Side-chain changes in a minibinder against the response regulator UvrY

The target is the response regulator UvrY from Pirellulaceae: MRRSPHLSPPNRSSVSTVPSRDQSSDTPPSAEADLPPLDAASLWAAFSQTKGVGVSITDAQGRLLFVNDTAMVLFSKTAEIAYQGKCISDFHSPEYVAERLAMIGRVLHEGRPLSMQHIYHGKKICSTVWPIRDSQPPYDRVVVISRTDSGDGMMIPEVAEQVSTEFIDLGPLSVLTRREVEVAVLLGHGMSVPRVAQLLHRSPKTIQRHKAAISTKLGVHGQAELVAIITEMGLELDDANRKRFPCHPDS

The starting design is a minibinder of 64 residues: SDDDEEIAAEIAALAARLAMLERYLAIVDDKIESGESNSPETKKMQLLLEMAIHVVQIFLNNAR

The predicted pose of the binder on its target:
Amino acid sequence: MRRSPHLSPPNRSSVSTVPSRDQSSDTPPSAEADLPPLDAASLWAAFSQTKGVGVSITDAQGRLLFVNDTAMVLFSKTAEIAYQGKCISDFHSPEYVAERLAMIGRVLHEGRPLSMQHIYHGKKICSTVWPIRDSQPPYDRVVVISRTDSGDGMMIPEVAEQVSTEFIDLGPLSVLTRREVEVAVLLGHGMSVPRVAQLLHRSPKTIQRHKAAISTKLGVHGQAELVAIITEMGLELDDANRKRFPCHPDS
Amino acid sequence: SDDDEEIAAEIAALAARLAMLERYLAIVDDKIESGESNSPETKKMQLLLEMAIHVVQIFLNNAR
Repeated sequence: MRRSPHLSPPNRSSVSTVPSRDQSSDTPPSAEADLPPLDAASLWAAFSQTKGVGVSITDAQGRLLFVNDTAMVLFSKTAEIAYQGKCISDFHSPEYVAERLAMIGRVLHEGRPLSMQHIYHGKKICSTVWPIRDSQPPYDRVVVISRTDSGDGMMIPEVAEQVSTEFIDLGPLSVLTRREVEVAVLLGHGMSVPRVAQLLHRSPKTIQRHKAAISTKLGVHGQAELVAIITEMGLELDDANRKRFPCHPDS
Repeated sequence: SDDDEEIAAEIAALAARLAMLERYLAIVDDKIESGESNSPETKKMQLLLEMAIHVVQIFLNNAR
């Protein structure tokens, strides 16, 4: 006898009435018989300490209630700083903090997750902000699940609304002007100087001048290095026009 | 090669975990929608399942 997974609400059999063509066997084993009990602490433990995924919890004011090592590295470059007693404002500019608190507030008010792609320290980071639904609305804490480049595209949960962030931190590209970032991204996608000039409505001579300045400021030689940098960062042309945090390295 | 077999086994294991989590979530969703259970514990489980599914989907994407 095969024991298939089964979803059965009490008193209403789950009816997977449209069998997929090929999973055929049908389908409706009892869910309670086939599924072991699952508790919240075990499920939390299974994913919150997993390497490769940043997990953090904050309250409505950005106080850090939990931060795993991956999340600390993503947003503060080191896992060696204790997060206890600190806020996101201890790690980020006021503009970053204001934007994140607005997004946290929206999630807590609406009770629905938001997913966003943002650029921080010169890397694209996909984050989804989840409301902890263990009180009366409005909720008061969120979980944030974050990761860097996943390869082929954005992976967002089906239940989350996708939003864009306004401010970015270009990291090593912060030394470039807005125009230089546009040129760097287009060249980094493999476009020729004449094509970039045409797209940006400038002369090829002007684009060549920007290319030289980019090479000097970044210390790169040749378009192959620029392609590698832009590909690793995942930048697109629209990112050049986004506002930048006023990021001054701490001295 | 041995690496290809290990990758395929990892993908299959992740896919099986995803399917199991989705079964748990469907049960929890039905209890909430029907009004059978709307306790804080049930809502916490729903949230954890939704997040765990997302994490498994990230790992599936990375395994390719």

The site on the target is largely hydrophobic, formed by Ala40, Leu43 and Phe47 on a helix and Trp130, Val143 and Ile145 on strands, with Arg133 and Arg147 at its margins. The binder lays its second helix across this surface, while its first helix meets the target loop around Leu35. All structures and outcomes here are computed, so any gain or loss of binding is a prediction and not a measurement. Each variant is made from the best design so far, the incumbent, and compared with it.

The first variant combines Leu49Met and Ile58Leu in the second helix, where Leu49 touches target Leu38 and Leu43, and Ile58 touches target Arg147. It scores below the starting design, and no reliable complex is predicted. Both changes preserve hydrophobicity, which suggests that shape matters at one position or both.

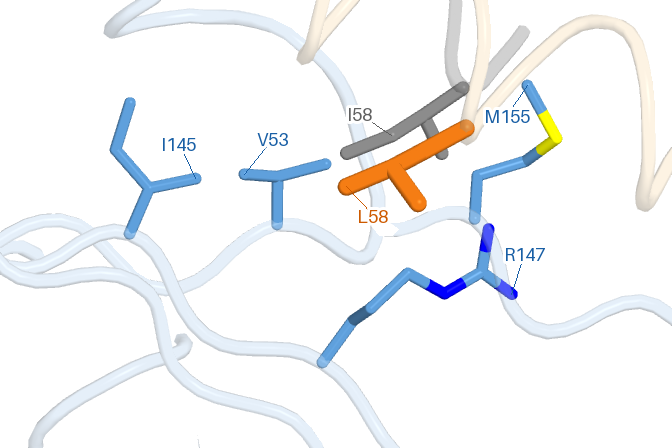
Ile58Leu is shown with the old side chain in gray, the new one in orange, and target Val53, Ile145, Arg147 and Met155 in blue. Each close-up shows one of several predicted models, with close polar atoms joined by dashes; the discussion ignores those that don't recur across predictions.

Leu47Asp puts a charge in place of a leucine resting on target Trp130 and Pro131. The modelled interaction gets much stronger, and this variant becomes the incumbent. The binder shifts, and Asp47 forms a salt bridge with target Arg133. That pairing probably outweighs the packing lost, including that of binder Met45 on target Leu38 and binder His54 on target Trp130.

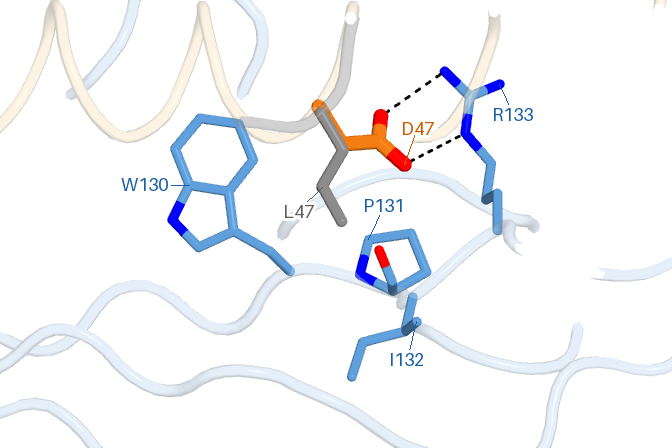
Leu47Asp is shown beside target Trp130, Pro131, Ile132 and Arg133.

Met51Val and His54Val come together. Met51 lies among target Phe47, Trp130, Val143 and Ile145, while His54 meets target Ile145 and Pro157. The variant scores far below the incumbent and cannot be placed with confidence. Valine may be too short to fill these spaces, and it is a poor helix former, but the two effects cannot be assigned to either position.

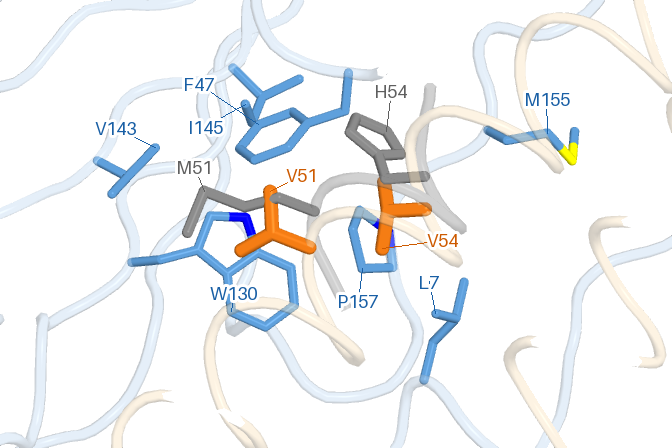
Met51Val and His54Val appear with target Phe47, Trp130, Val143, Ile145 and Pro157.

Asp47Gln replaces the partner of target Arg133 with a neutral amide. By the model, this variant is much less likely to bind. In a shifted complex, Gln47 touches target Trp130, Pro131 and Arg133 but forms no salt bridge. Since both leucine and glutamine fall well short of aspartate, the position seems to need negative charge, beyond mere polarity.

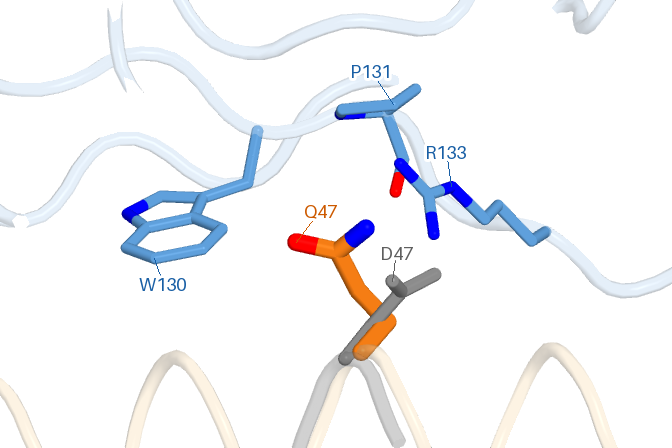
Asp47Gln is drawn with target Trp130, Pro131 and Arg133.

Leu48Gln alters a side chain nestled against target Ala40, Leu43, Trp44 and Phe47. The modelled interaction gets much weaker, with no dependable arrangement of the two proteins. The likely cost is burying an amide among nonpolar groups that cannot replace its hydrogen bonds to water.

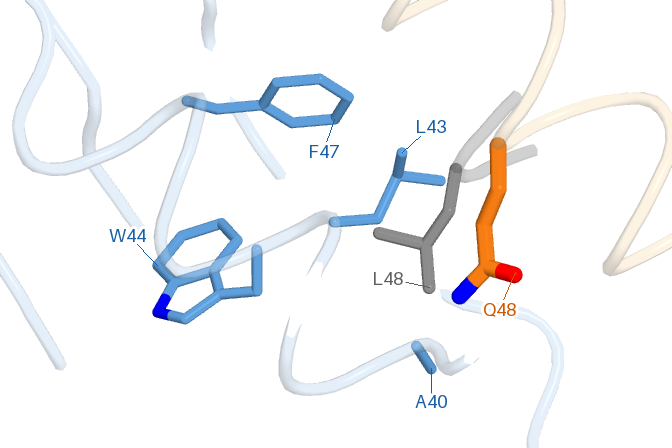
Leu48Gln is shown among target Ala40, Leu43, Trp44 and Phe47.

Ile58Gln changes a residue that now contacts target Val53 and Arg147. The result scores far below the incumbent. Gln58 keeps the contact with target Arg147, reaches target Met154 and hydrogen-bonds to the backbone of target Met155, but leaves Val53. The binder also shifts, parting its Ala52 from target Phe47 and its His54 from target Ile145. The hydrogen bond apparently does not repay the lost hydrophobic packing.

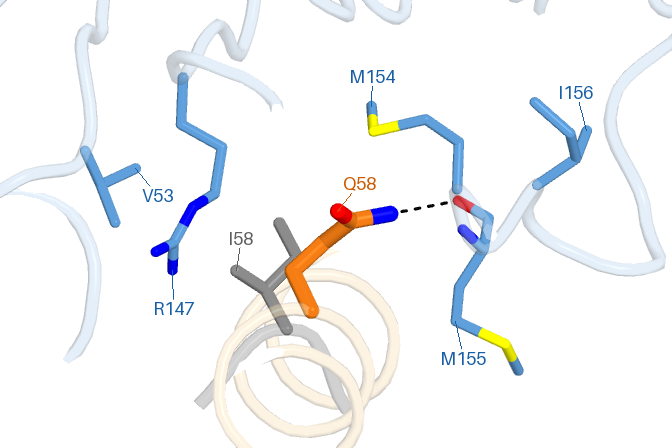
Ile58Gln appears with target Val53, Arg147, Met154 and Met155.

Gln46Asp with Asp47Leu moves the negative charge back by one residue. In the incumbent, Gln46 hydrogen-bonds to target Arg133, and Asp47 makes the salt bridge. Binding becomes much less likely, by the model. Asp46 does pair with Arg133, and Leu47 returns to target Trp130 and Pro131, but binder Ala52, His54 and Ile58 lose contact with target Phe47, Ile145 and Val53, respectively. A bridge from position 47 may therefore help partly through the way it seats the rest of the helix.

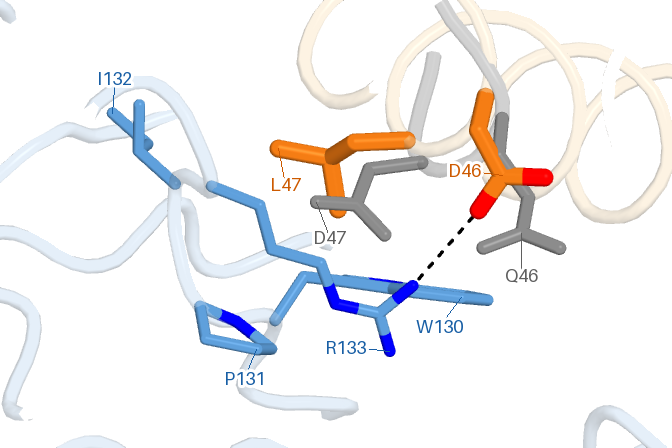
Gln46Asp and Asp47Leu are shown near target Trp130, Pro131, Ile132 and Arg133.

Lys43Trp and Leu49Asp replace a lysine lying against target Arg133 and a leucine touching target Leu43. This variant scores far below the incumbent and yields no trustworthy complex. A carboxylate beside a hydrophobic patch is a plausible cause, although the bulky tryptophan could also contribute.

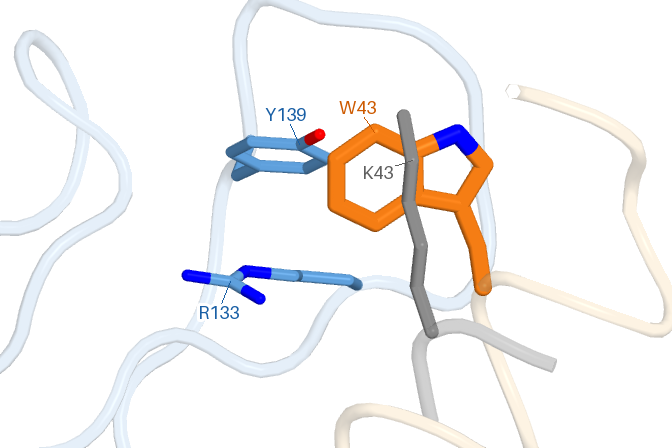
Lys43Trp is drawn beside target Arg133 and Tyr139.

Lys43Arg and Ile58Glu change the same lysine by target Arg133 and the isoleucine on target Val53 and Arg147. The modelled interaction weakens greatly. Arg43 only grazes target Arg133 and Ser135, while Glu58 gains a salt bridge to target Arg147 and a hydrogen bond to the backbone of target Met155. The binder shifts, however, and loses contacts with target Leu43, Trp44, Val53 and Ile145. The resemblance to Ile58Gln suggests that polar bonds at 58 are a poor trade for packing, though the arginine may share the blame.

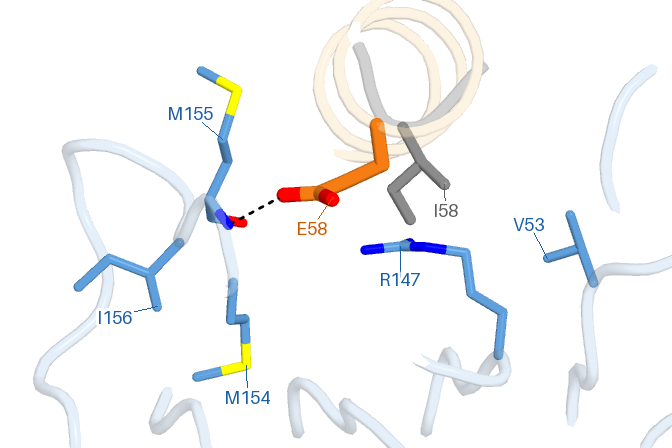
Ile58Glu is shown with target Val53, Arg147, Met154 and Met155.

Ala52Ile enlarges a small side chain facing target Leu43 and Phe47. By the model, the variant is far less likely to bind, and its position on the target is uncertain. Alanine probably allows a close approach that a branched side chain obstructs.

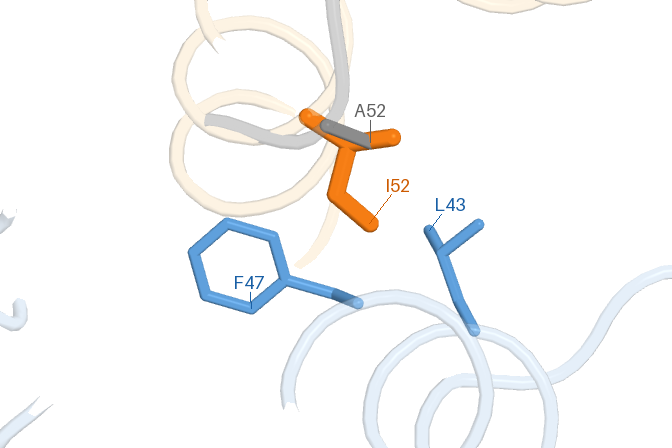
Ala52Ile appears against target Leu43 and Phe47.

Leu49Val shortens the binder leucine that touches target Leu43. It scores about level with the incumbent, which is retained. Val49 only brushes target Leu38 and Leu43, while binder Met20 gains a contact with target Pro36. Close packing at 49 thus seems dispensable.

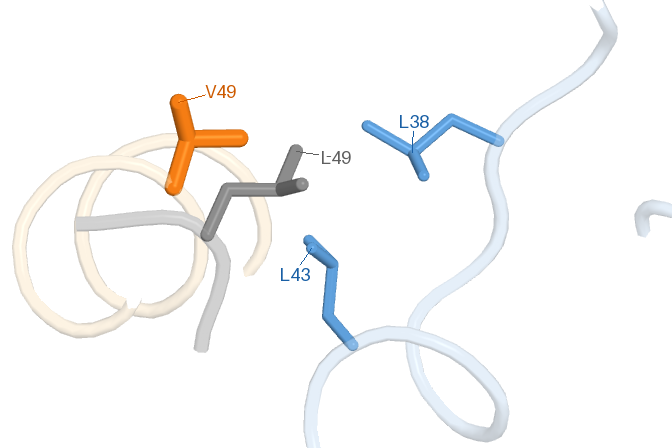
Leu49Val is drawn with target Leu38 and Leu43.

Met51Ser puts a small polar residue in the pocket lined by target Phe47, Trp130, Val143 and Ile145. The modelled interaction becomes far weaker, and no convincing complex emerges. Because this change is made alone, it points directly to position 51, where serine presumably leaves a hydrophobic space unfilled.

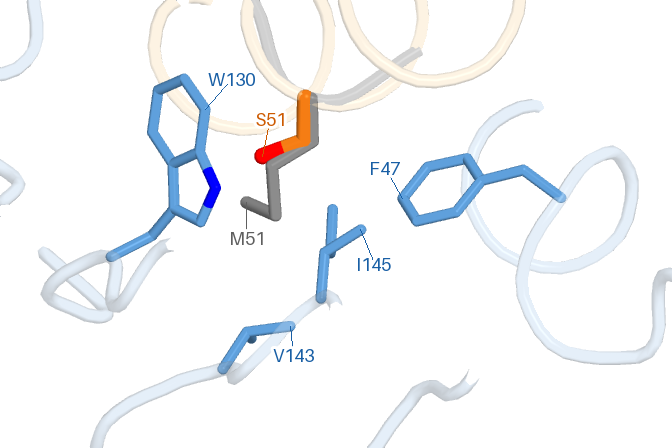
Met51Ser is laid onto the earlier design's pose, with target Phe47, Trp130, Val143 and Ile145.

Leu48Glu brings a charge to the position contacting target Ala40, Leu43, Trp44 and Phe47. The variant scores far below the incumbent, without a reliable placement. Together with Leu48Gln, this suggests that the patch needs a nonpolar partner and accepts neither an amide nor an acid.

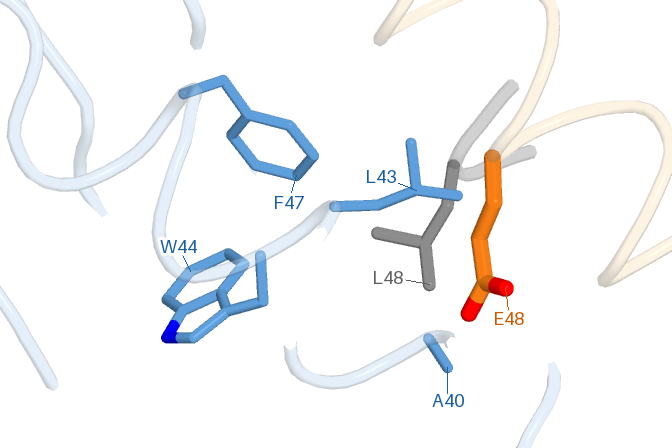
Leu48Glu is shown among target Ala40, Leu43, Trp44 and Phe47.

Phe59Leu replaces an aromatic ring that rests on target Thr50 and Val53. The modelled interaction gets stronger, and the change joins Asp47 in a new incumbent. Leu59 keeps the contact with target Thr50, which binder Val55 now also reaches, and binder Met45 regains target Leu38. The smaller side chain may let the helix settle more evenly.

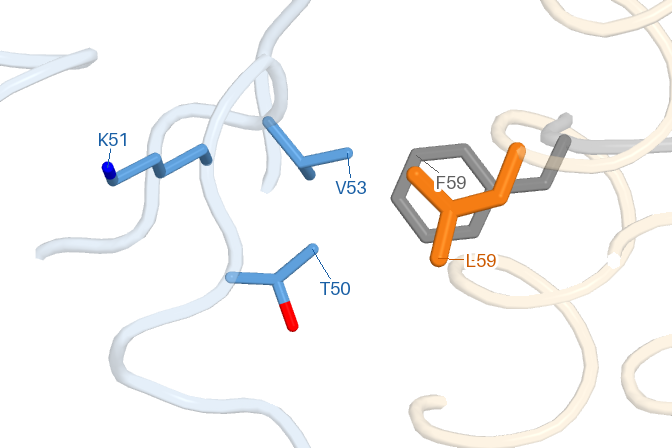
Phe59Leu appears beside target Thr50, Lys51 and Val53.

Tyr24Leu and Met51Tyr involve both helices. Tyr24, in the first, lies on target Leu35 and Leu38 and hydrogen-bonds to the backbone of target Pro36, while Met51 fills the hydrophobic pocket. The model makes this variant much less likely to bind and gives it no secure placement. Leucine cannot make that hydrogen bond, and tyrosine may overfill the pocket; either could account for the loss.

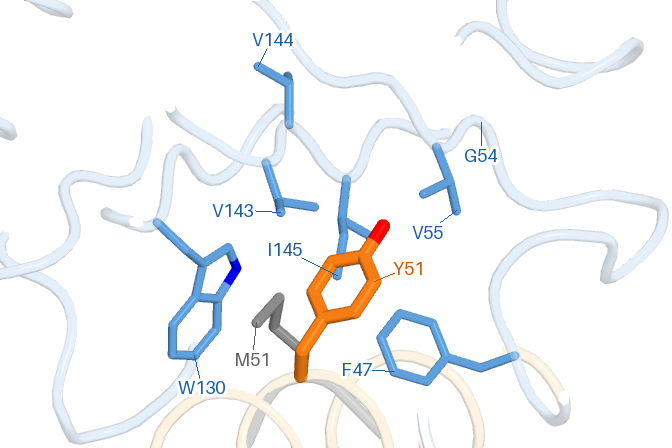
Met51Tyr is laid onto the earlier design's pose, near target Phe47, Trp130, Val143 and Ile145.

Ser34Leu and Glu36Ser alter the end of the first helix and the following loop, where neither residue holds a lasting contact with the target. The modelled interaction is essentially unchanged, and the incumbent stays. The new residues also make no steady contact, which probably explains the indifference.

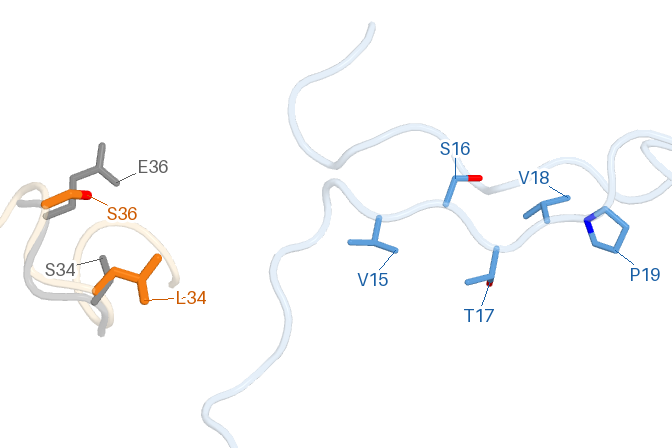
Ser34Leu and Glu36Ser are drawn with the target stretch from Val15 to Pro19.

Glu50Arg reverses a charge lying against target Trp130 and Val159, and the accompanying Met51Ile puts a branched side chain into the pocket at target Phe47, Trp130, Val143 and Ile145. The variant scores above the incumbent and replaces it. Both new residues keep their predecessors' contacts, and isoleucine plausibly preserves the bulk the pocket needs. Elsewhere, binder Lys44 gains packing on target Ile132 and a salt bridge to target Asp134, while binder Pro40 leaves target Ser135. Yet Arg50 and Lys44 sit near like charges, target Arg133 and Arg141, so the contacts explain the gain only in part, and neither change can be credited alone.

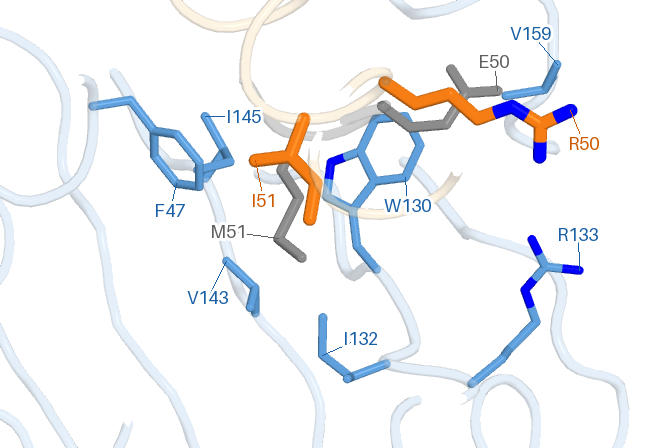
Glu50Arg and Met51Ile are shown with target Phe47, Trp130, Arg133, Val143, Ile145 and Val159.

The best design overall carries Leu47Asp, Glu50Arg, Met51Ile and Phe59Leu. It scores far above the starting design, and its interface is predicted with confidence.

Its sequence is: SDDDEEIAAEIAALAARLAMLERYLAIVDDKIESGESNSPETKKMQDLLRIAIHVVQILLNNAR

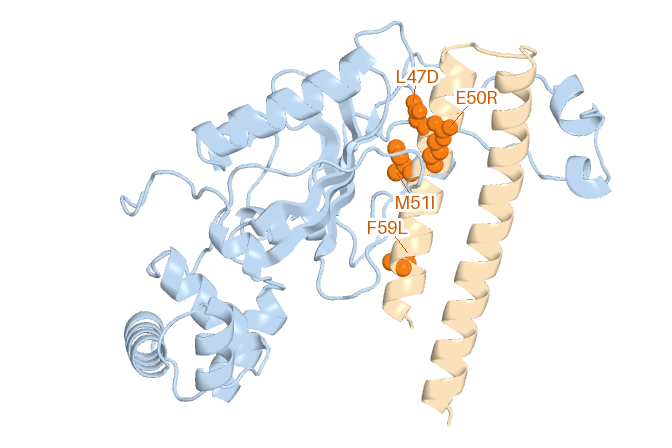
The whole final complex has the target in pale blue, the binder in pale orange, and the side chains that differ from the start as orange spheres.

Against this target, the predictions favor a helix with a closely fitted hydrophobic face and a well-placed acid at its edge. On the binder, that means leucine at 48 against target Ala40 and Leu43, a medium-sized nonpolar residue such as isoleucine or methionine in the pocket at 51, and a small alanine at 52. Binder Val55 and Ile58 continue this face over target Val53, and leucine is preferred to phenylalanine at 59. The acid is best placed at 47, where aspartate pairs with target Arg133. Binder Tyr24 holds the target loop at Pro36, although its contribution is not tested alone, while positions 34, 36 and 49 allow some variation.

The predictions disfavor polar residues at 48 and 58, a small polar residue at 51, added bulk at 52, and removing or relocating the charge at 47. They also argue against adding a hydrogen bond or salt bridge at the expense of the hydrophobic packing along the helix.